A nanobody against a post-transcriptional regulator from Bacillales

The target is a post-transcriptional regulator from Bacillales, possibly a single domain of it: MPEHELMQCIEELCNSKAREFRMYGYENVTGEQVWACVSENYRRGWPRLNRLVNDIISLKANRFMNWLMLSVYKDDDDKNEKK
The starting nanobody, numbered sequentially along the chain: QVQLQESGGGLVQAGGSLRLSCAASGSGVLIYGVGWYRQAPGKEREQVAGISIDDGTNYADSVKGRFTISRDNDTVYLQMNSLKPEDTAVYYCAAMGAYPGSGGRSTTYWGQGTQVTVSS

The two are predicted to dock like this:
């Protein structure tokens, strides 16, 4: 698959998931946040394509919201650990 | 950011084998392909083998049947069999990655390279 088409496909999946969450009432969810959440699973290495697609499609709103809250605390910890 | 760590290079006699490894990792970047490249002195860098996120593989004609690219979750391997003096080069691991939502922009991330020397 050409790289541009792959990136566009993944972007569209993330945007679709974000729209789903907004339809459930979770305001201000973006596709970029969905990607940030899903991609934490791939910090070491990289997924096979079917795993990547499944991880986006199956992402639940409660897991996403929990991740978002933890990401805020994680950023604060990084700032506090700064020299 | 993508970090690449290569290993497995060295000196080997013709007909011998080596296995190169490349561990690729990165936060927030989608790695959609990893390849091995080589550059002999005075020559242009050339792709030797590649593997994509859908596990498709490709090989340069000069190494087909002798080299095999494969991967697990965090490491890409290049098994090099039946090595010839002509295979002597610096071998580079390269990862192609992008952030989804970047408008299709991608970056190639290069390892430091590892020397492979095949003696007669």

The structures and binding effects described here were all computed; none were measured.

1. The first variant combined Y32→V in CDR1 with I51→G in CDR2. In the template, Y32 hydrogen-bonded to the target's E3 and packed against E3, L6 and M7, while I51 packed against the target's W46. The pair was predicted to diminish binding, and the template stayed as it was. The variant's pose could not be modelled with confidence, so its new contacts are unknown. A likely reason is lost bulk: valine is smaller than tyrosine, and glycine has no side chain to set against W46. The two effects cannot be separated.

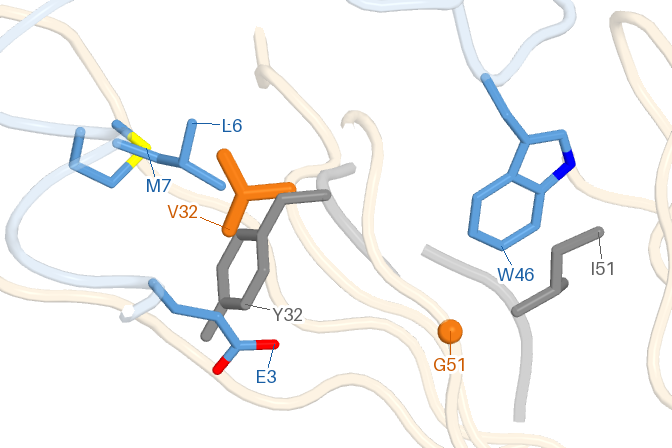
Y32→V + I51→G beside target residues E3, L6, M7 and W46, with the old side chains in gray, the new ones in orange and the target in blue. Throughout, dashed lines are the polar contacts of just the one model drawn; some don't hold up in repeat predictions, and the text doesn't count them.

2. Next came S106→R, late in CDR3, where the serine hydrogen-bonded to the target's E3. The predicted affinity was essentially unchanged, and the substitution was not carried forward. R106 formed a salt bridge with E3 and packed against the target's H4, and I53 picked up packing on R48. Against that, the backbone-to-backbone hydrogen bonds from G26 to the target's R43 and from N73 to W46 disappeared. Opposite charges explain the new salt bridge, and the contacts lost elsewhere may have offset it.

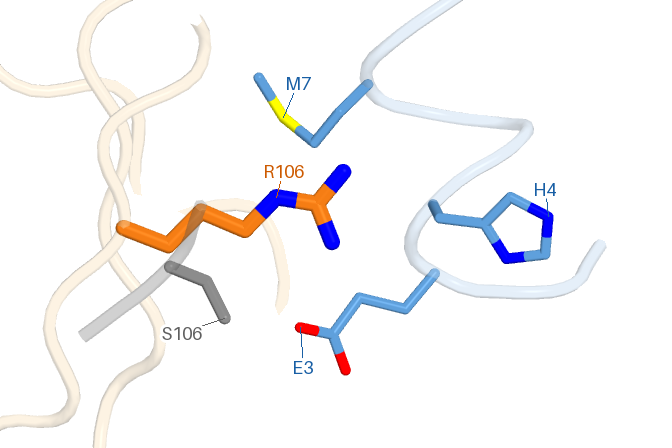
S106→R, with target residues E3, H4 and M7.

3. I31→R changed a CDR1 residue whose side chain packed against the target's W46. This variant scored below the template, which was kept. No reliable pose came out of the modelling, so where the arginine went is uncertain. The loss probably reflects the exchange of a greasy side chain for a charged one beside a tryptophan, in a stretch of the target that already carries the positive charges of R43, R44 and R48.

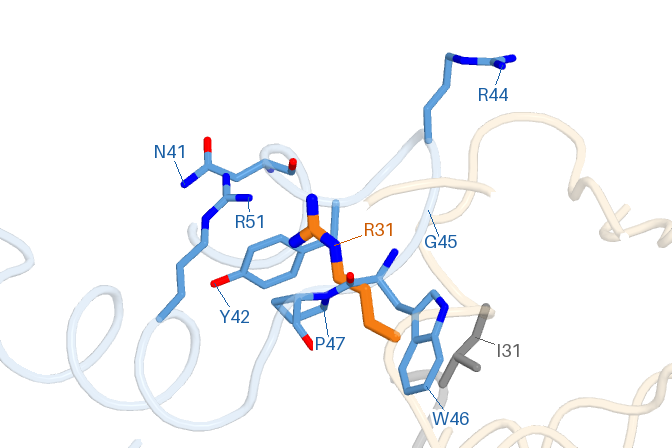
I31→R laid onto the earlier design's pose, with target residues N41, Y42, R44, G45, W46, P47 and R51.

4. R105→P fell in CDR3, at a position with no steady contact to the target. The predicted effect was positive, and the proline was carried into the template. P105 made no steady contact either. The one recorded change was elsewhere, in CDR2, where the side chain of D54 gained a hydrogen bond to the backbone of the target's M1. The contacts do not clearly explain the gain.

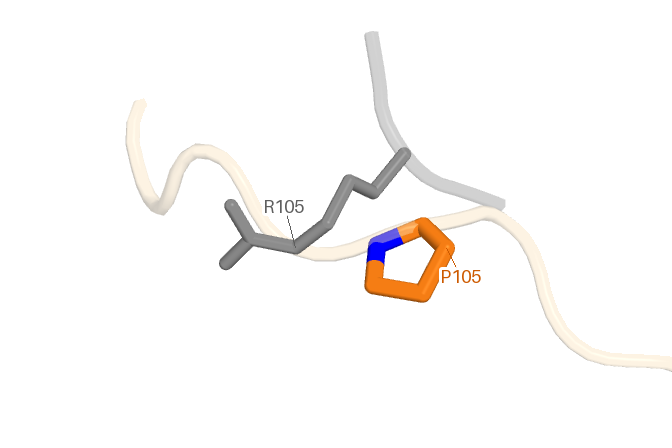
R105→P, with no target residue close enough to be drawn.

5. I31→K returned to the CDR1 isoleucine that packed against the target's W46, this time with lysine. It brought a large predicted loss, and the template was unchanged. Once more the pose was too uncertain to assign contacts. As with arginine, the likely problem is a positive charge where the template had a hydrophobic side chain against W46.

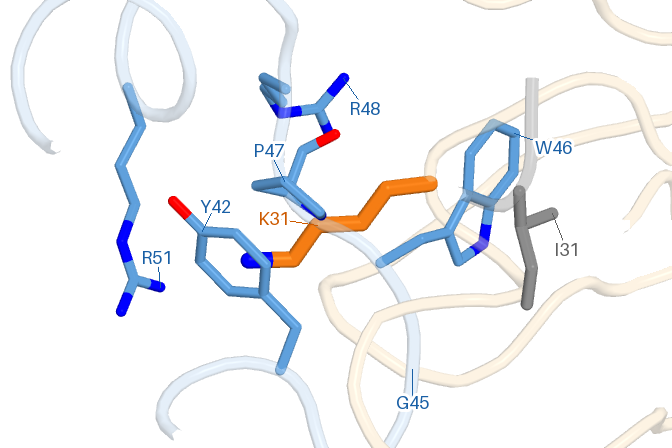
I31→K laid onto the earlier design's pose, with target residues Y42, G45, W46, P47, R48 and R51.

6. S52→Y put a large aromatic residue in CDR2 in place of a serine that made only slight contact with the target's W46. The variant scored level with the template and was not adopted. Y52 made no more of W46 than the serine had. Around it, Y32 gained packing on the target's L6, while I53 exchanged its packing on W46 for packing on P47. The added size apparently found little surface to cover, which would fit the flat result.

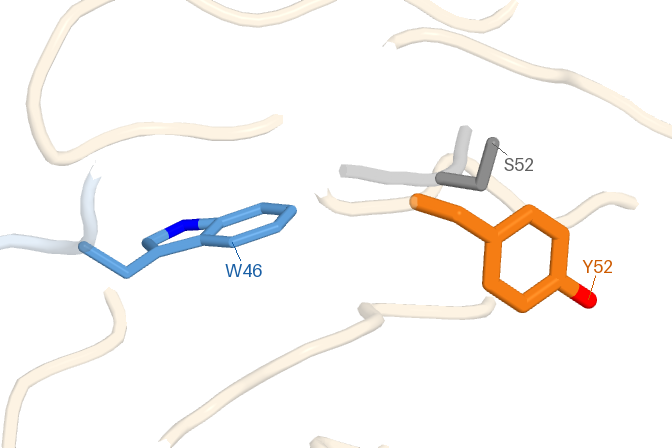
S52→Y, with target residue W46.

7. Y32→F removed only the hydroxyl group from the CDR1 tyrosine, which in this template packed against the target's E3. The predicted gain was large, and F32 became part of the template. The phenylalanine packed against L6 and M7 as well as E3, while D54 lost its hydrogen bond to the backbone of M1. The likely reason is polarity: a ring without a hydroxyl is better suited to the hydrophobic side chains of L6 and M7. The earlier loss with valine, though shared with a second substitution, is compatible with a need for an aromatic ring here.

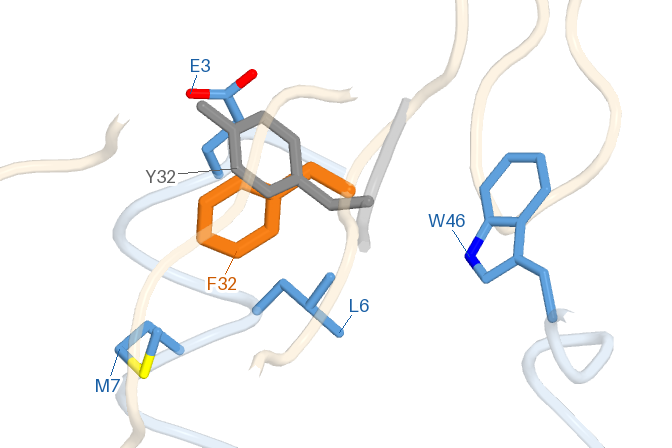
Y32→F, with target residues E3, L6, M7 and W46.

8. I31→F tested an uncharged but larger side chain in CDR1. I31 packed against the target's W46 and also made a hydrogen bond to it through its own backbone. Predicted affinity decreased sharply, and the isoleucine was retained. F31 still packed against W46, but the backbone hydrogen bond was gone, as was the packing of S27 on the target's R43. Since the hydrophobic contact survived, the greater size of the ring is the probable cause.

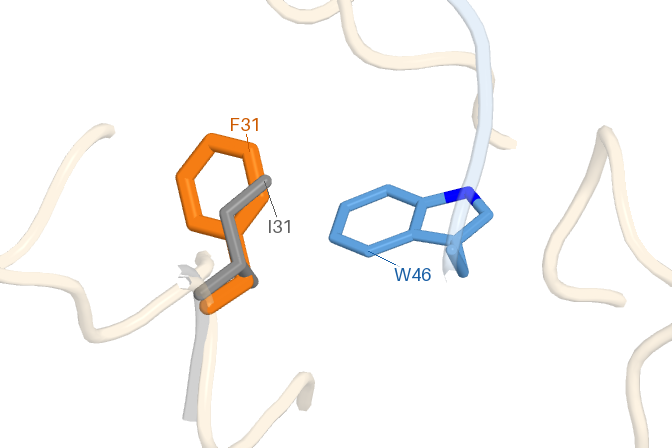
I31→F, with target residue W46.

9. G101→F took place in CDR3, where the glycine offered the target's E11 a hydrogen bond from its backbone and had no side chain to add. The variant scored above the template and replaced it. F101 kept the backbone hydrogen bond and packed against E11, C14, N15, G31, E32 and W35 of the target. S106 also regained its hydrogen bond to E3, whereas I31 lost its backbone hydrogen bond to W46 and R71 lost the one from its side chain to the backbone of P47. The broad new contact made by a large aromatic side chain is the likely source of the gain.

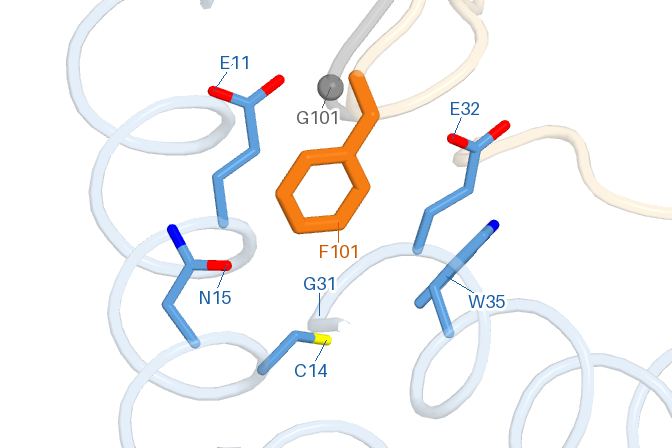
G101→F, with target residues E11, C14, N15, G31, E32 and W35.

10. L30→M exchanged one hydrophobic CDR1 side chain for another. L30 packed against the target's L6, M7, I10 and W35. The predicted effect was neutral, and leucine stayed in the template. M30 kept all four contacts and added L52. The two residues are similar in size and both nonpolar, which probably explains why the change mattered so little.

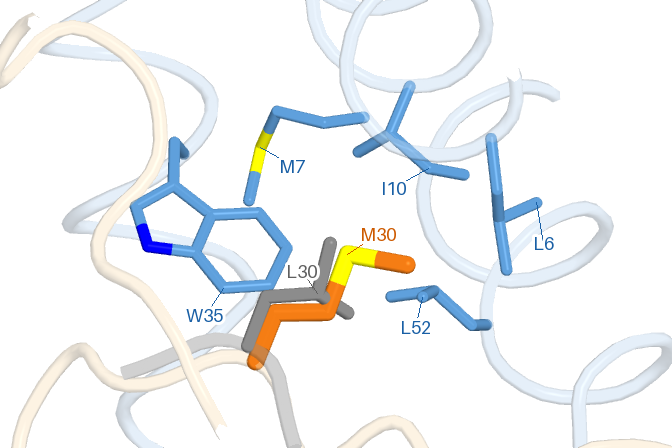
L30→M, with target residues L6, M7, I10, W35 and L52.

11. F101→G + S106→G stripped two CDR3 side chains at once. F101 packed against the target's E11, C14, N15, G31, E32 and W35 and hydrogen-bonded to E11 through its backbone; S106 hydrogen-bonded to E3. Together the substitutions caused a large predicted loss, and neither was kept. G101 retained only the backbone hydrogen bond, G106 had no steady contact, and F32 lost its packing on L6. The earlier G101→F variant, tested alone, suggests that losing the phenylalanine accounts for at least part of the drop. The share due to S106 is unresolved.

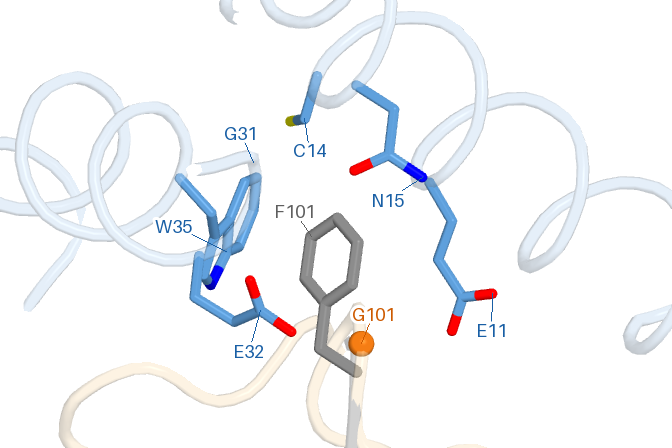
F101→G, with target residues E11, C14, N15, G31, E32 and W35.

12. D54→S shortened a CDR2 side chain and removed its negative charge. D54 made only slight contact with the target's M1 and L49. The variant was predicted to bind about as well as the template, which was not changed. S54 kept a slight contact with L49 alone. Elsewhere, I31 and R71 regained their hydrogen bonds to W46 and to the backbone of P47, while A24 and G26 lost backbone-to-backbone hydrogen bonds with G45 and R43. With so little contact at the outset, the aspartate probably had little to lose.

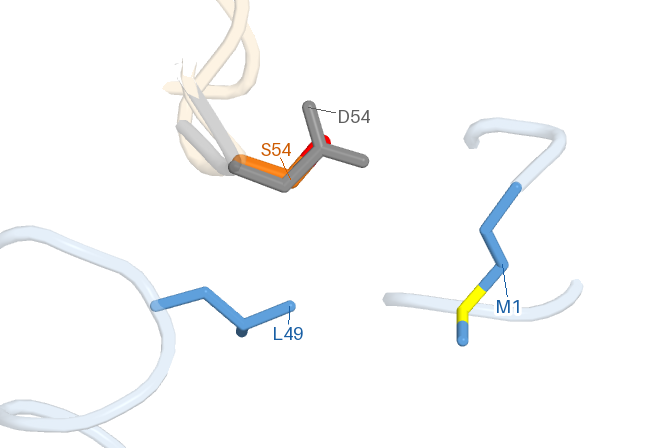
D54→S, with target residues M1 and L49.

13. I53→E placed an acidic residue in CDR2. I53 packed against the target's W46 and L49 and shared a backbone-to-backbone hydrogen bond with L49. Predicted affinity decreased, and the template kept its isoleucine. E53 lost all of these contacts and packed against L6 instead. A charged side chain is a poor match for W46 and L49, which is the likely reason for the loss.

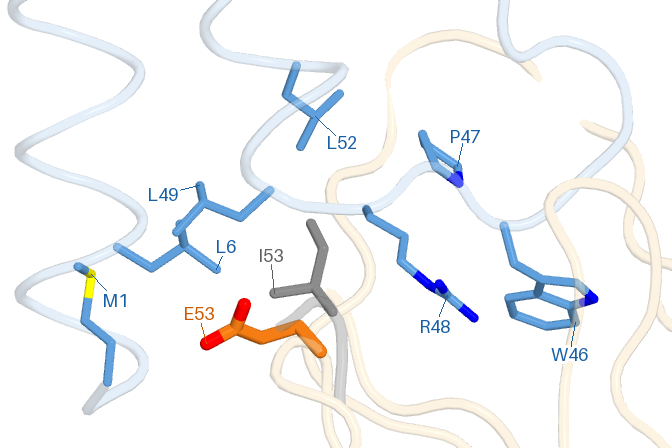
I53→E, with target residues M1, L6, W46, P47, R48, L49 and L52.

14. G28→E + M96→R joined a CDR1 substitution to one in CDR3. G28 made a backbone hydrogen bond to the target's W35, and M96 packed against E3. The pair was predicted to boost binding, and both substitutions entered the template. E28 hydrogen-bonded through its backbone to S39 as well as W35, and R96 formed a salt bridge with E3. I31 and R71 regained hydrogen bonds to W46 and to the backbone of P47, while A24 lost its bond with G45 and F101 its packing on W35. The opposite charges of R96 and E3 offer a plausible reason, but the two substitutions were not tested apart.

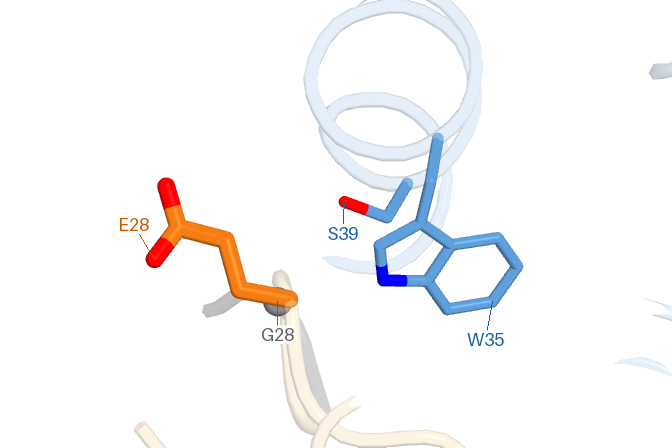
G28→E, with target residues W35 and S39.

15. F101→I kept a hydrophobic side chain in CDR3 but gave up the aromatic ring. F101 packed against the target's E11, C14, N15, G31 and E32, with its backbone hydrogen-bonded to E11. The predicted loss was large, and the substitution was dropped. I101 still packed against E11, C14, G31 and E32, and reached W35, but it lost N15 and the backbone hydrogen bond. Nearby, E28 lost its bond to S39 and L30 its packing on M7, despite a few new contacts from E28, R96 and A98. The smaller, non-aromatic side chain appears to be a weaker substitute at this site.

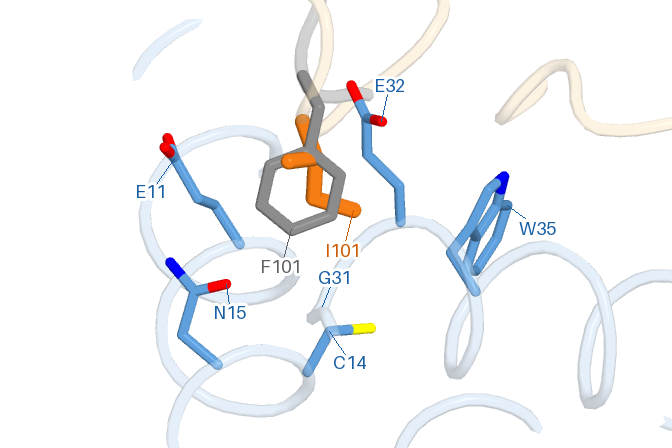
F101→I, with target residues E11, C14, N15, G31, E32 and W35.

16. L30→W + D55→Y enlarged one residue in CDR1 and another in CDR2. L30 packed against the target's L6, M7, I10 and W35; D55 formed a salt bridge with R48. The combination scored far below the template, which remained in place. W30 held all of leucine's contacts and added L52, while Y55 replaced the salt bridge with a hydrogen bond to R48 and packing against it. I31 lost its backbone hydrogen bond to W46, F32 its packing on L6, and I51 its packing on W46. The loss of a negative charge opposite R48 may have contributed, but the excess bulk of W30 could equally be responsible.

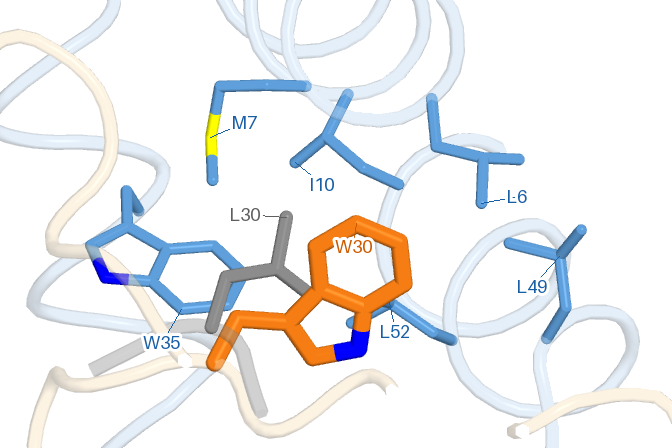
L30→W, with target residues L6, M7, I10, W35, L49 and L52.

17. F101→Y added a hydroxyl group to the CDR3 ring that packed against the target's E11, C14, N15, G31 and E32. Predicted binding held steady, and phenylalanine was retained. Y101 preserved the backbone hydrogen bond to E11 and gained side-chain hydrogen bonds to N15 and to the backbone of E11, though it no longer packed against C14. The ring and most of its packing remained, which probably explains why binding was not predicted to suffer; the extra polar contacts brought no visible benefit.

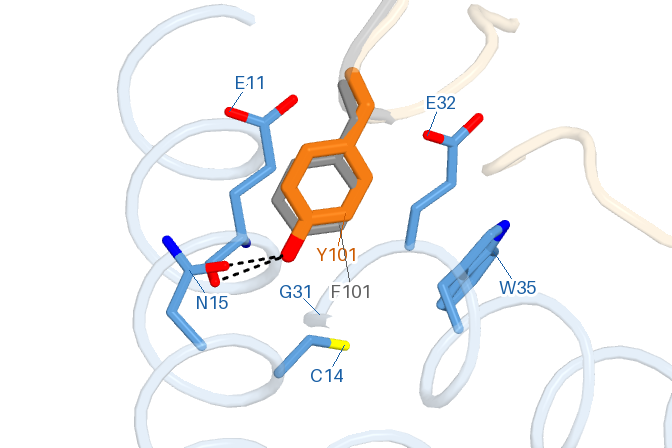
F101→Y, with target residues E11, C14, N15, G31, E32 and W35.

18. S106→P removed the CDR3 serine that hydrogen-bonded to the target's E3. The variant was rated on a par with the template, and the serine stayed. P106 made only slight contact with E3, while R96 added packing to its salt bridge with the same residue. Proline's side chain cannot replace the lost hydrogen bond, so that bond probably contributed little here.

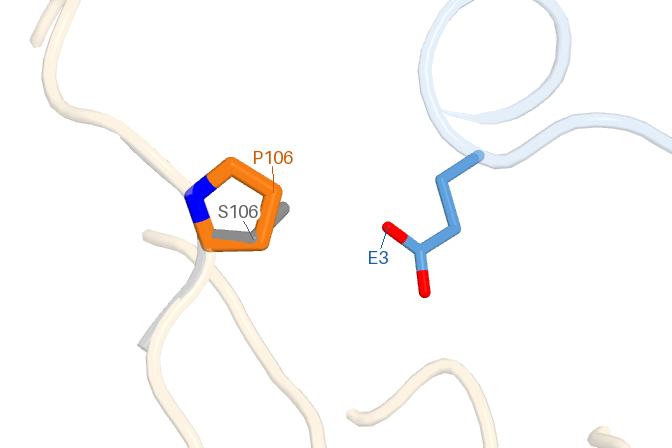
S106→P, with target residue E3.

19. L30→Q + P100→V changed two residues facing the same hydrophobic patch, one in CDR1 and one in CDR3. L30 packed against the target's L6, M7, I10 and W35, and P100 against M7 and W35. Together they produced a large predicted loss, and the template stood. Q30 kept only W35, whereas V100 kept both of proline's contacts. E28 lost its backbone hydrogen bonds to W35 and S39, and I51 its packing on W46, despite new packing from F32 and I53. A polar glutamine is a poor match for this patch and may well have contributed, though the shares of the two substitutions cannot be assigned.

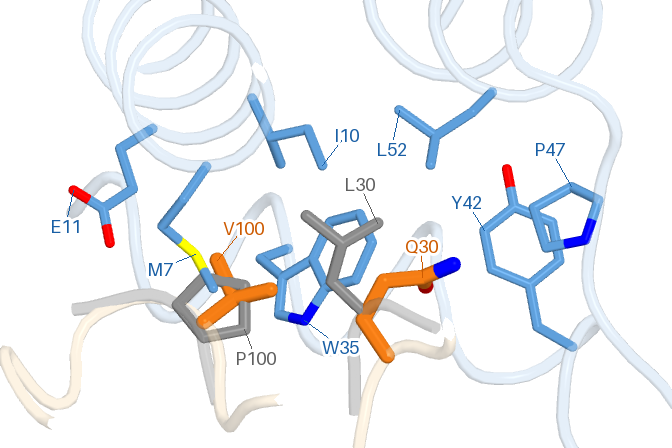
L30→Q + P100→V, with target residues M7, I10, E11, W35, Y42, P47 and L52.

The best design overall was the template that emerged from variant 14, with Y32→F, G28→E, M96→R, G101→F and R105→P relative to the start. Its predicted affinity was far above that of the starting nanobody: QVQLQESGGGLVQAGGSLRLSCAASGSEVLIFGVGWYRQAPGKEREQVAGISIDDGTNYADSVKGRFTISRDNDTVYLQMNSLKPEDTAVYYCAARGAYPFSGGPSTTYWGQGTQVTVSS

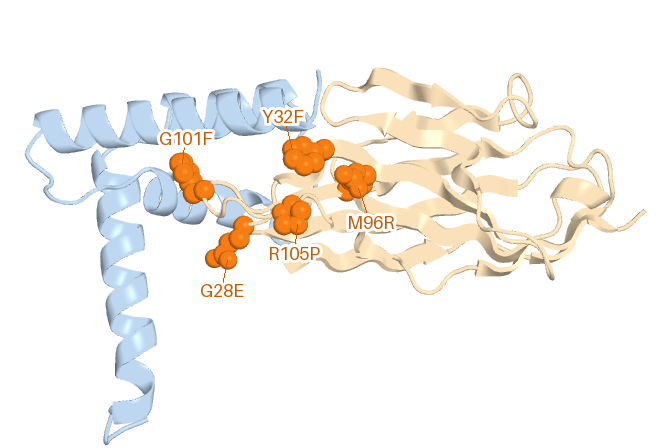
The whole final complex, with the target in pale blue, the binder in pale orange and the side chains that differ from the start as orange spheres.

What this target wants from a binder

The predictions favor a binder that meets two hydrophobic areas of the target and places charge only where the target offers its opposite. The first area is formed by L6, M7, I10 and W35. Position 32 favors phenylalanine over tyrosine, and position 30 accepts leucine or methionine. Tryptophan and glutamine at 30 both appeared in variants with large losses, but each had a partner substitution, so the case against them is suggestive only. P100 also packs here, and its own importance remains open.

The second area centers on W46. Position 31 calls for a hydrophobic side chain of moderate size: arginine, lysine and phenylalanine were all predicted to weaken binding. Position 53 favors isoleucine over glutamate. I51 packs against W46 too, but its replacement by glycine was never tested alone.

Position 101 is the clearest place for an aromatic side chain, lying against E11, N15, G31 and E32. Phenylalanine and tyrosine were predicted to be equivalent, isoleucine was much worse, and glycine was also inferior.

For charge, an arginine at 96 is a reasonable partner for E3, although its benefit was seen only alongside G28→E. An aspartate at 55 suits R48, but its replacement was likewise tested only in a pair. Positions 52, 54 and 106 tolerated the single substitutions tried, so they seem less promising places to seek gains. Proline at 105 was favored for reasons the contacts do not show.

The main things to avoid are charge against W46, excess bulk at position 31 and the loss of the aromatic ring at 101. Counting contacts is also an unreliable guide: several variants gained hydrogen bonds or packing without any predicted improvement.